Biochemist: Which surface does this 63-residue minibinder cover on its target, a putative pyridoxamine 5'-phosphate oxidase domain protein from Candidatus Schekmanbacteria?

The target: MAKQMTEKEIETLLNELYEGTLMLVDSDRPYGVVCWYCFNGKDIWLGLLPQGRKFECMKKNPNAAFTVFKATDDGWSSVFAEGRIEQVKDREGILIGMKLAAEKYKVPQEVLEAQVEKSAKTPDKSMTFRIKVEKLSGRKSY

The starting binder: MDSRPFFQILLLLSLALDGDFKSENYKAKIVKDSRGRELLVVTIREGDKTKVFVYPVSDFENH

Backbone model:
């Protein structure tokens, strides 16, 4: 049987894992991609190339979901987030996302600085995306 | 397995998409092989050592 996770359990799992599945709307079809993320206690921050089908989907319909899953010898746990996704184009928001990523993914400072400078010059090419989370829940095995 | 190095490579790919990237310890550029496939070539300087890694750009197609 499964039970609800607390807010602290959800935060712990999201901070422990590195990849999850982004779910998008492509007209009347679901579309999903696996991507790297960070969690800042509120929203899901994503590192994505601003191109391809995922980018076209979110421009047409910002409704999104995100899920992570972990299986261990003791059971499983899963988190589900729903909200709206946006590309972060302002310098302050990009810095927030890049600082989260630097801590979690150990991004070298010179690579982080280059990414921030690229995004400042060409905001439409920002790799920083955010799901503004409206619903967040988790379930785990007993 | 630690997936953190692959996210770092994604960041370097993003930089290389706008032309060759160079910094003090990192270089990244996209080249084509003899069959026309795009390859990301990453050069990392660690002290006196230089390491070169090559990734098909298609490995990051969905990212």
């Amino acid at each position: 049987m499964a039970k609800q996770m607390t807010e602290k359990e959800i935060e712990t799992l999201l901070n422990e894992l590195y990849e999850g599945t982004l779910m998008l709307v492509d007209s009347d079809r679901p579309y999903g991609v696996v991507c790297w993320y960070c969690f800042n206690g509120k929203d899901i921050w994503l590192g994505l190339l601003p191109q391809g089908r995922k980018f076209e989907c979110m421009k047409k319909n910002p409704n999104a979901a995100f899920t992570v899953f972990k299986a261990t010898d003791d059971g499983w746990s899963s988190v589900f987030a729903e909200g709206r996704i946006e590309q972060v184009k302002d310098r302050e928001g990009i810095l927030i996302g890049m600082k989260l990523a630097a801590e979690k993914y150990k991004v070298p400072q010179e690579v982080l600085e280059a990414q921030v400078e690229k995004s400042a010059k060409t905001p439409d090419k920002s790799m920083t995306f955010r799901i503004k989370v409206e619903k967040l829940s988790g379930r785990k095995s007993y | 397995m630690d997936s953190r190095p692959f996210f770092q490579i994604l960041l370097l790919l993003s930089l290389a998409l706008d032309g060759d990237f160079k910094s003090e310890n990192y270089k990244a550029k996209i080249v084509k092989d003899s069959r026309g496939r795009e390859l990301l070539v990453v050069t990392i300087r660690e002290g006196d050592k230089t390491k070169v890694f090559v990734y098909p750009v298609s490995d990051f197609e969905n990212h």

Structural biologist: Its first helix lies across a hydrophobic patch including the target's W36, L49, V107, V111 and M127, while a binder loop meets target E110. Every effect here is judged from a computed model of the complex, and neither structures nor outcomes are measured.

Biochemist: A basic question first: what does L10->I + S23->F + E24->R do to predicted affinity?

Structural biologist: It reduces it sharply. Binder I10 keeps target W36 but loses L49 and M127. R24 gains a salt bridge to target E110, but the hydrogen bonds there from binder positions 23 to 25 disappear.

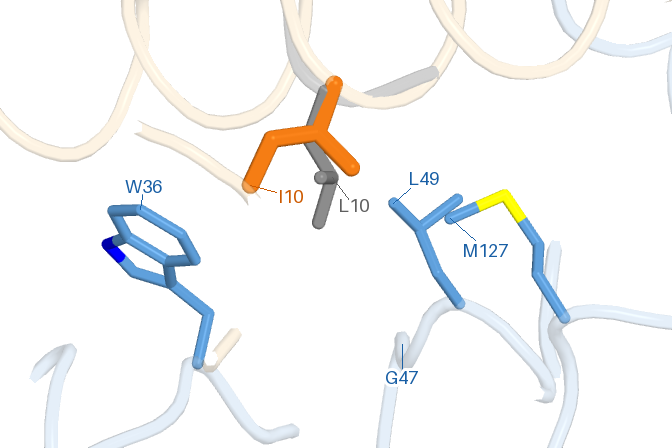
L10->I near target W36, L49 and M127, with the old side chain gray, the new one orange and target residues blue. The close-ups each come from a single predicted structure, whose polar contacts are dashed; the text goes by what most predictions agree on, which may be fewer bonds.

Biochemist: In which direction does S14->D + D18->Y + N62->F move predicted binding?

Structural biologist: Neither. Binder position 18 gives up salt bridges to target K118 and K125, while D14 forms one with K118, perhaps compensating. The starting design remains the current lead.

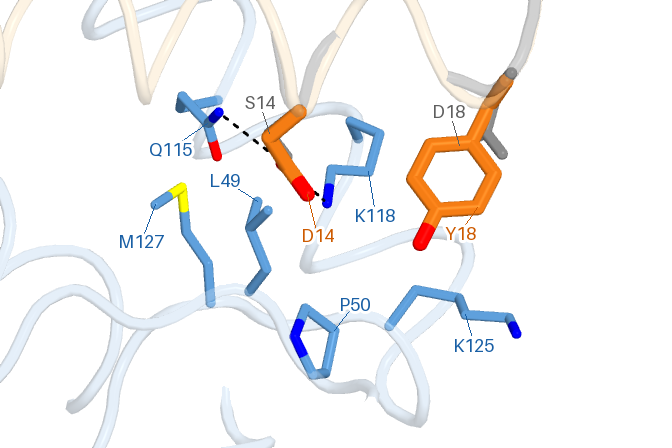
S14->D and D18->Y beside target Q115, K118 and K125.

Biochemist: Would L11->F + S23->E + N25->Q + Y26->P be expected to bind differently?

Structural biologist: Yes, far more weakly. The model cannot place this binder reliably, so contacts offer no explanation. Phenylalanine might crowd the hydrophobic patch, or glutamate repel target E110.

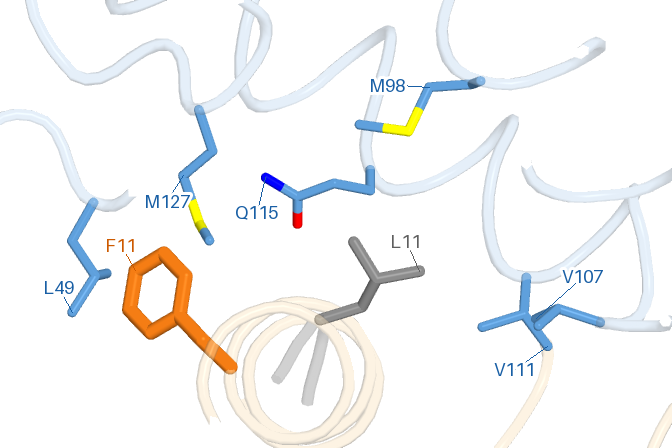
L11->F among target V107, V111, Q115 and M127.

Biochemist: What does S3->H + L11->I + S14->N + H63->D do to modelled binding?

Structural biologist: It strengthens it, and this becomes the current lead. Binder H3 hydrogen-bonds to target E19, I11 keeps leucine's packing partners, and N14 adds packing against L49 and M127. Binder D63 leaves target W36 and L49 to hydrogen-bond with Y31 and the backbone of R53 and K54, and forms a salt bridge with K54. Carboxylate suits that basic site, though no substitution is isolated.

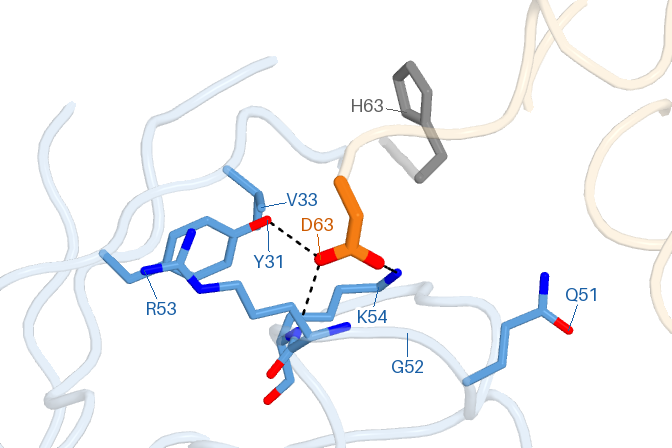
H63->D near target Y31, R53 and K54, with the old binder laid onto the new pose.

Biochemist: Does L17->W + N25->Y + Y26->W + N62->L strengthen the predicted hold?

Structural biologist: No, it weakens. Binder Y25 loses the side-chain hydrogen bond to target E110, and L62 loses those to V34 and K54. The new hydrophobic contacts apparently don't compensate.

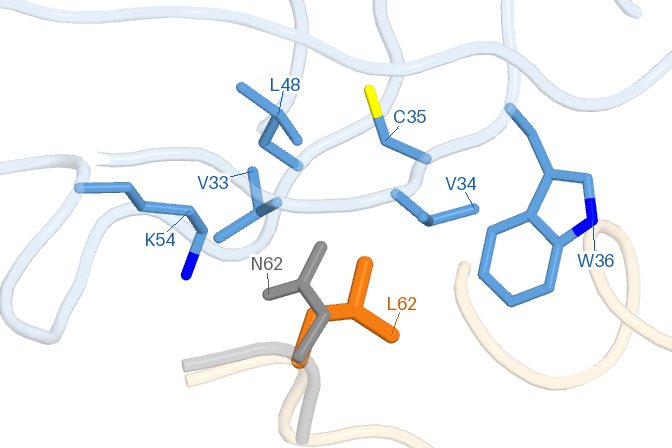
N62->L near target V34, W36 and K54.

Biochemist: What happens to computed affinity with R4->M + F21->L + D63->Q?

Structural biologist: It falls. Binder M4 drifts off target Y18 and Y105, L21 only grazes A114, and neutral Q63 cannot keep the salt bridge to K54.

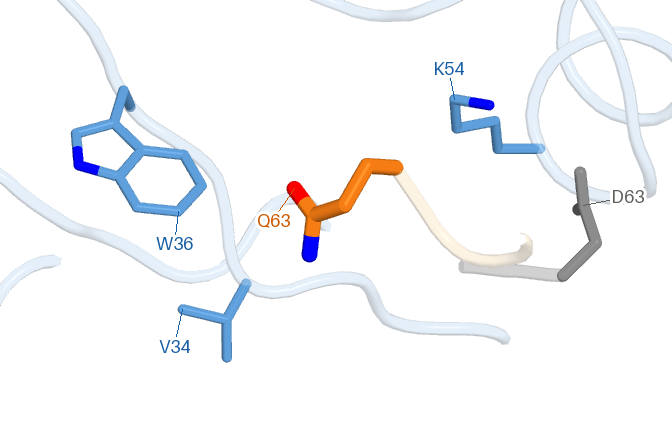
D63->Q near target W36 and K54, with the old binder laid onto the new pose.

Biochemist: Which way does predicted binding go for R4->N + I11->L + L13->W?

Structural biologist: Downward. Binder L11 and W13 keep their predecessors' packing partners, but the shorter N4 hardly reaches target Y18 and Y105, and binder H3 loses its hydrogen bond to E19. Those losses may be responsible.

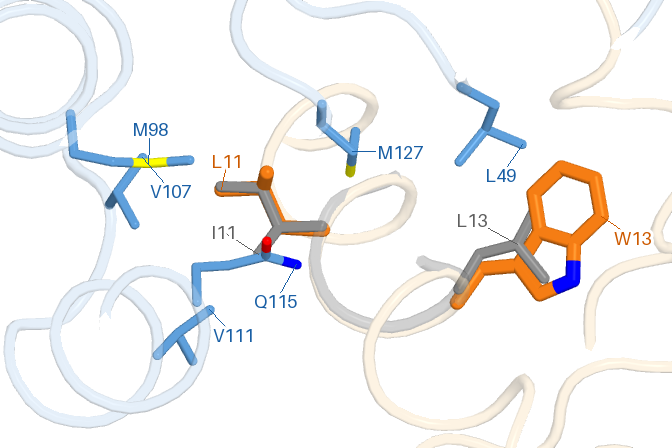
I11->L and L13->W near target L49, V111 and M127.

Biochemist: Would R4->D + D18->S + E24->R + D63->Y bind differently from the current lead in the model?

Structural biologist: Yes, more weakly. Binder D4 makes no lasting contact, and replacing the aspartates at 18 and 63 removes salt bridges to target K118, K125 and K54. Binder Y63 settles against target V34 and W36 instead.

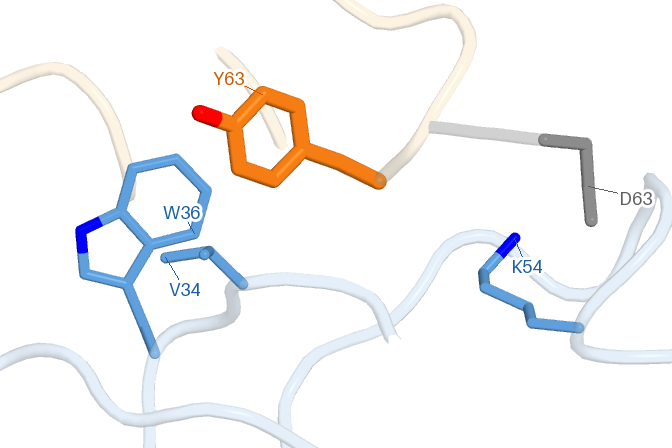
D63->Y near target V34, W36 and K54, with the old binder laid onto the new pose.

Biochemist: What does R4->E + L13->I + L17->R + Y26->E do to predicted binding?

Structural biologist: It weakens it greatly. Binder Y26 rested on target P108, E110 and V111; glutamate loses that packing and brings negative charge beside E110. That plausibly outweighs binder R17's new hydrogen bond to target Q51.

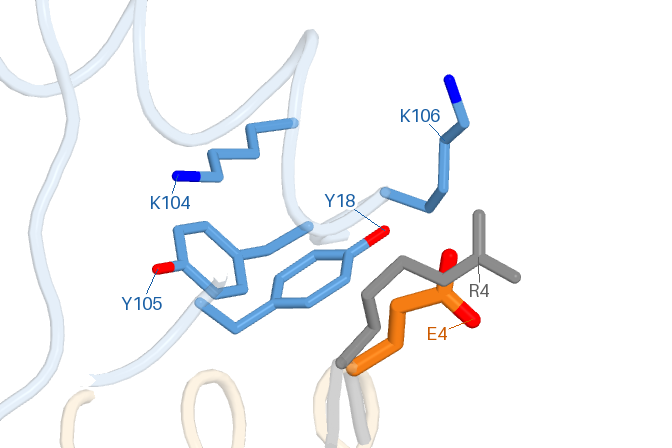
R4->E near target Y18, Y105 and K106.

Biochemist: Is R4->Q + F6->K + I11->V predicted to tighten the grip?

Structural biologist: Yes, and it becomes the current lead. Binder Q4 hydrogen-bonds to target K104's backbone and packs against Y105 and K106, without arginine's positive charge near those lysines. Binder K6 still lies on target W36, and V11 exchanges V107 for M98. Binder Q8 also regains hydrogen bonds to the target backbone, but so did it in weaker variants. The credit stays with the combination.

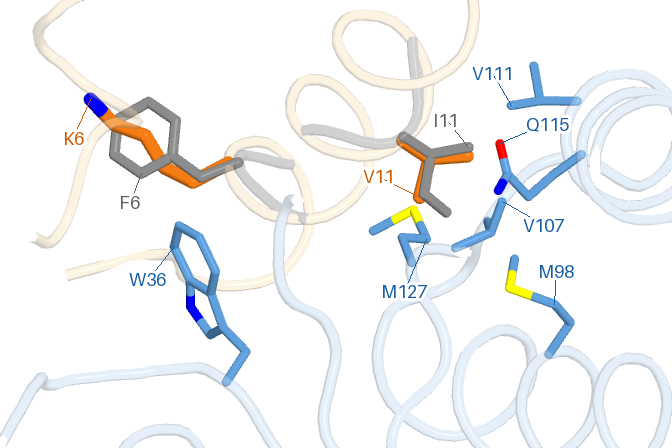
I11->V and F6->K near target W36, M98, V111 and M127.

Biochemist: What does K22->S + V31->I + N62->Q do to expected affinity?

Structural biologist: It leaves it about the same. Binder positions 22 and 31 stay clear of the target. Q62 swaps hydrogen bonds with target V34 and K54 for ones with the backbone of G47 and L49, seemingly an even trade.

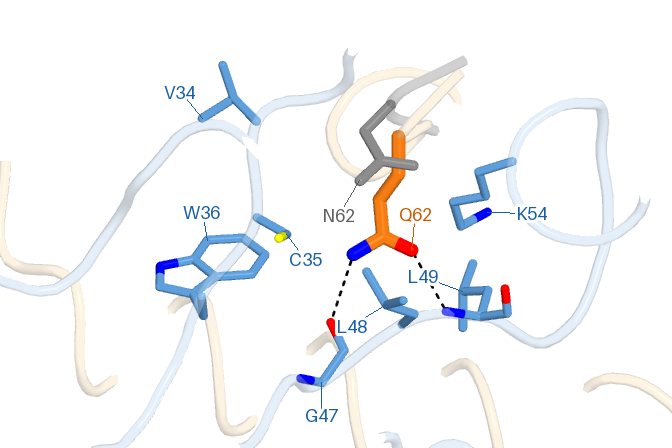
N62->Q near target V34, G47, L49 and K54.

Biochemist: In which direction does K6->M + F21->L + S23->D shift modelled binding?

Structural biologist: Steeply downward. Binder M6 keeps target W36, but L21 nearly loses A114, and D23 replaces a hydrogen bond to E110 with likely charge repulsion. Binder D18 also loses its salt bridge to target K118.

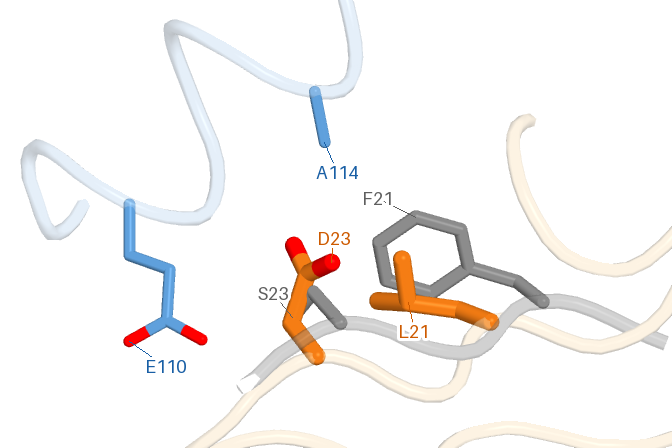
S23->D and F21->L beside target E110 and A114.

Biochemist: Would H3->P + N14->R + L17->F + D63->S be predicted to bind differently?

Structural biologist: Yes, more weakly. Binder P3 loses the hydrogen bond to target E19, R14 loses those to Q115, K118 and K125, and S63 abandons the K54 site. New contacts around target G47 and L49 seem insufficient.

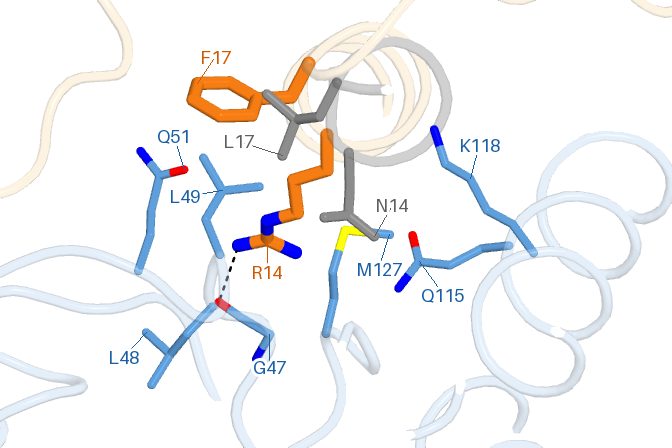
N14->R and L17->F near target G47, L49, Q51 and Q115.

Biochemist: What does S23->A + Y26->H + N62->Q do to computed binding?

Structural biologist: Nothing notable. Binder positions 23 and 25 lose side-chain hydrogen bonds to target E110, but H26 supplies one while still packing on P108 and V111, which may compensate. Q62 repeats its earlier swap.

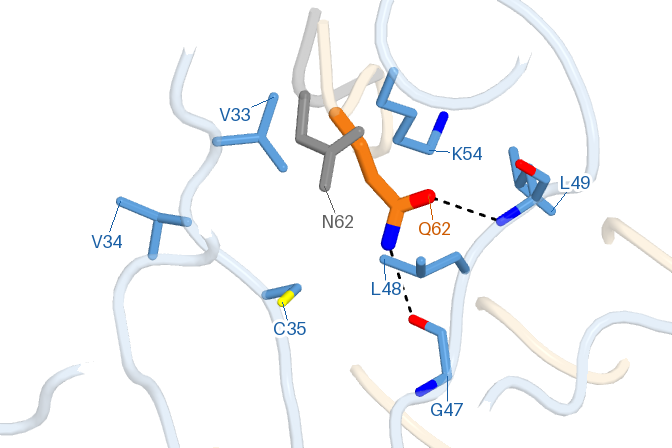
N62->Q beside target V34, G47, L49 and K54.

Biochemist: Does H3->K + F7->L + L17->Y strengthen the modelled hold?

Structural biologist: No, it gets weaker. Binder L7, smaller than phenylalanine, misses target A101 and M127, while K3 and Q4 lose their contacts. Binder Y17's hydrogen bond to target Q51 apparently cannot offset this.

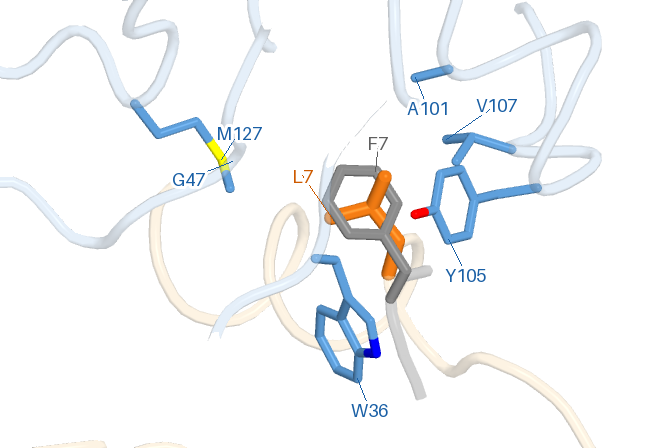
F7->L among target W36, A101, Y105 and M127.

Biochemist: And what does K6->Q + F21->Y + S23->A do to predicted affinity?

Structural biologist: It reduces it. Binder Q6 and Y21 keep target W36 and A114, while A23 loses the hydrogen bond to E110. That loss was tolerated alongside H26, so contacts don't settle the cause.

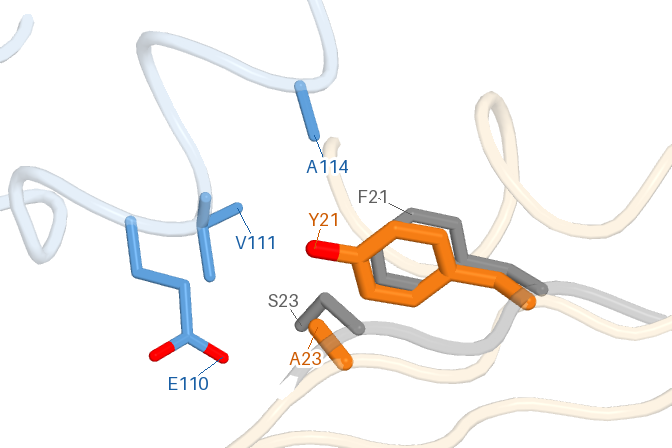
F21->Y and S23->A near target E110, V111 and A114.

Biochemist: Which design comes out best overall?

Structural biologist: The one from round ten, carrying S3->H + R4->Q + F6->K + L11->V + S14->N + H63->D relative to the start. Its interface is confidently predicted.

Its sequence: MDHQPKFQILVLLNLALDGDFKSENYKAKIVKDSRGRELLVVTIREGDKTKVFVYPVSDFEND

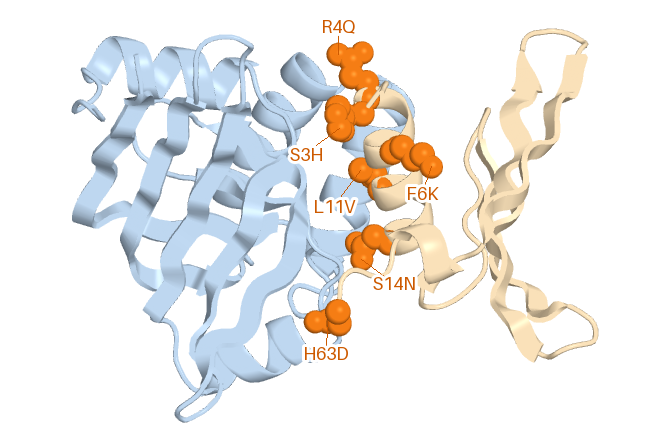
The final complex, target pale blue and binder pale orange, with side chains that differ from the start as orange spheres.

Biochemist: So what does this target want from a binder?

Structural biologist: Substitutions came in groups, so individual preferences are inferences. The predictions favor a hydrophobic helix face, with binder F7, L10 and a modest aliphatic residue at 11 covering target W36, L49, V111 and M127. Around it, they favor hydrogen bonding from binder H3, Q4 and N14, phenylalanine at 21, and aspartates facing target lysines: D63 at K54, and D18 at K118 and K125.

Near target E110, they favor neutral hydrogen-bond donors, such as binder S23 and N25, and a ring at 26. Binder position 62 accepts either asparagine or glutamine. Above all, they argue against acids at binder 23 or 26, and against trading polar anchors for hydrophobic bulk without replacing the lost bonds.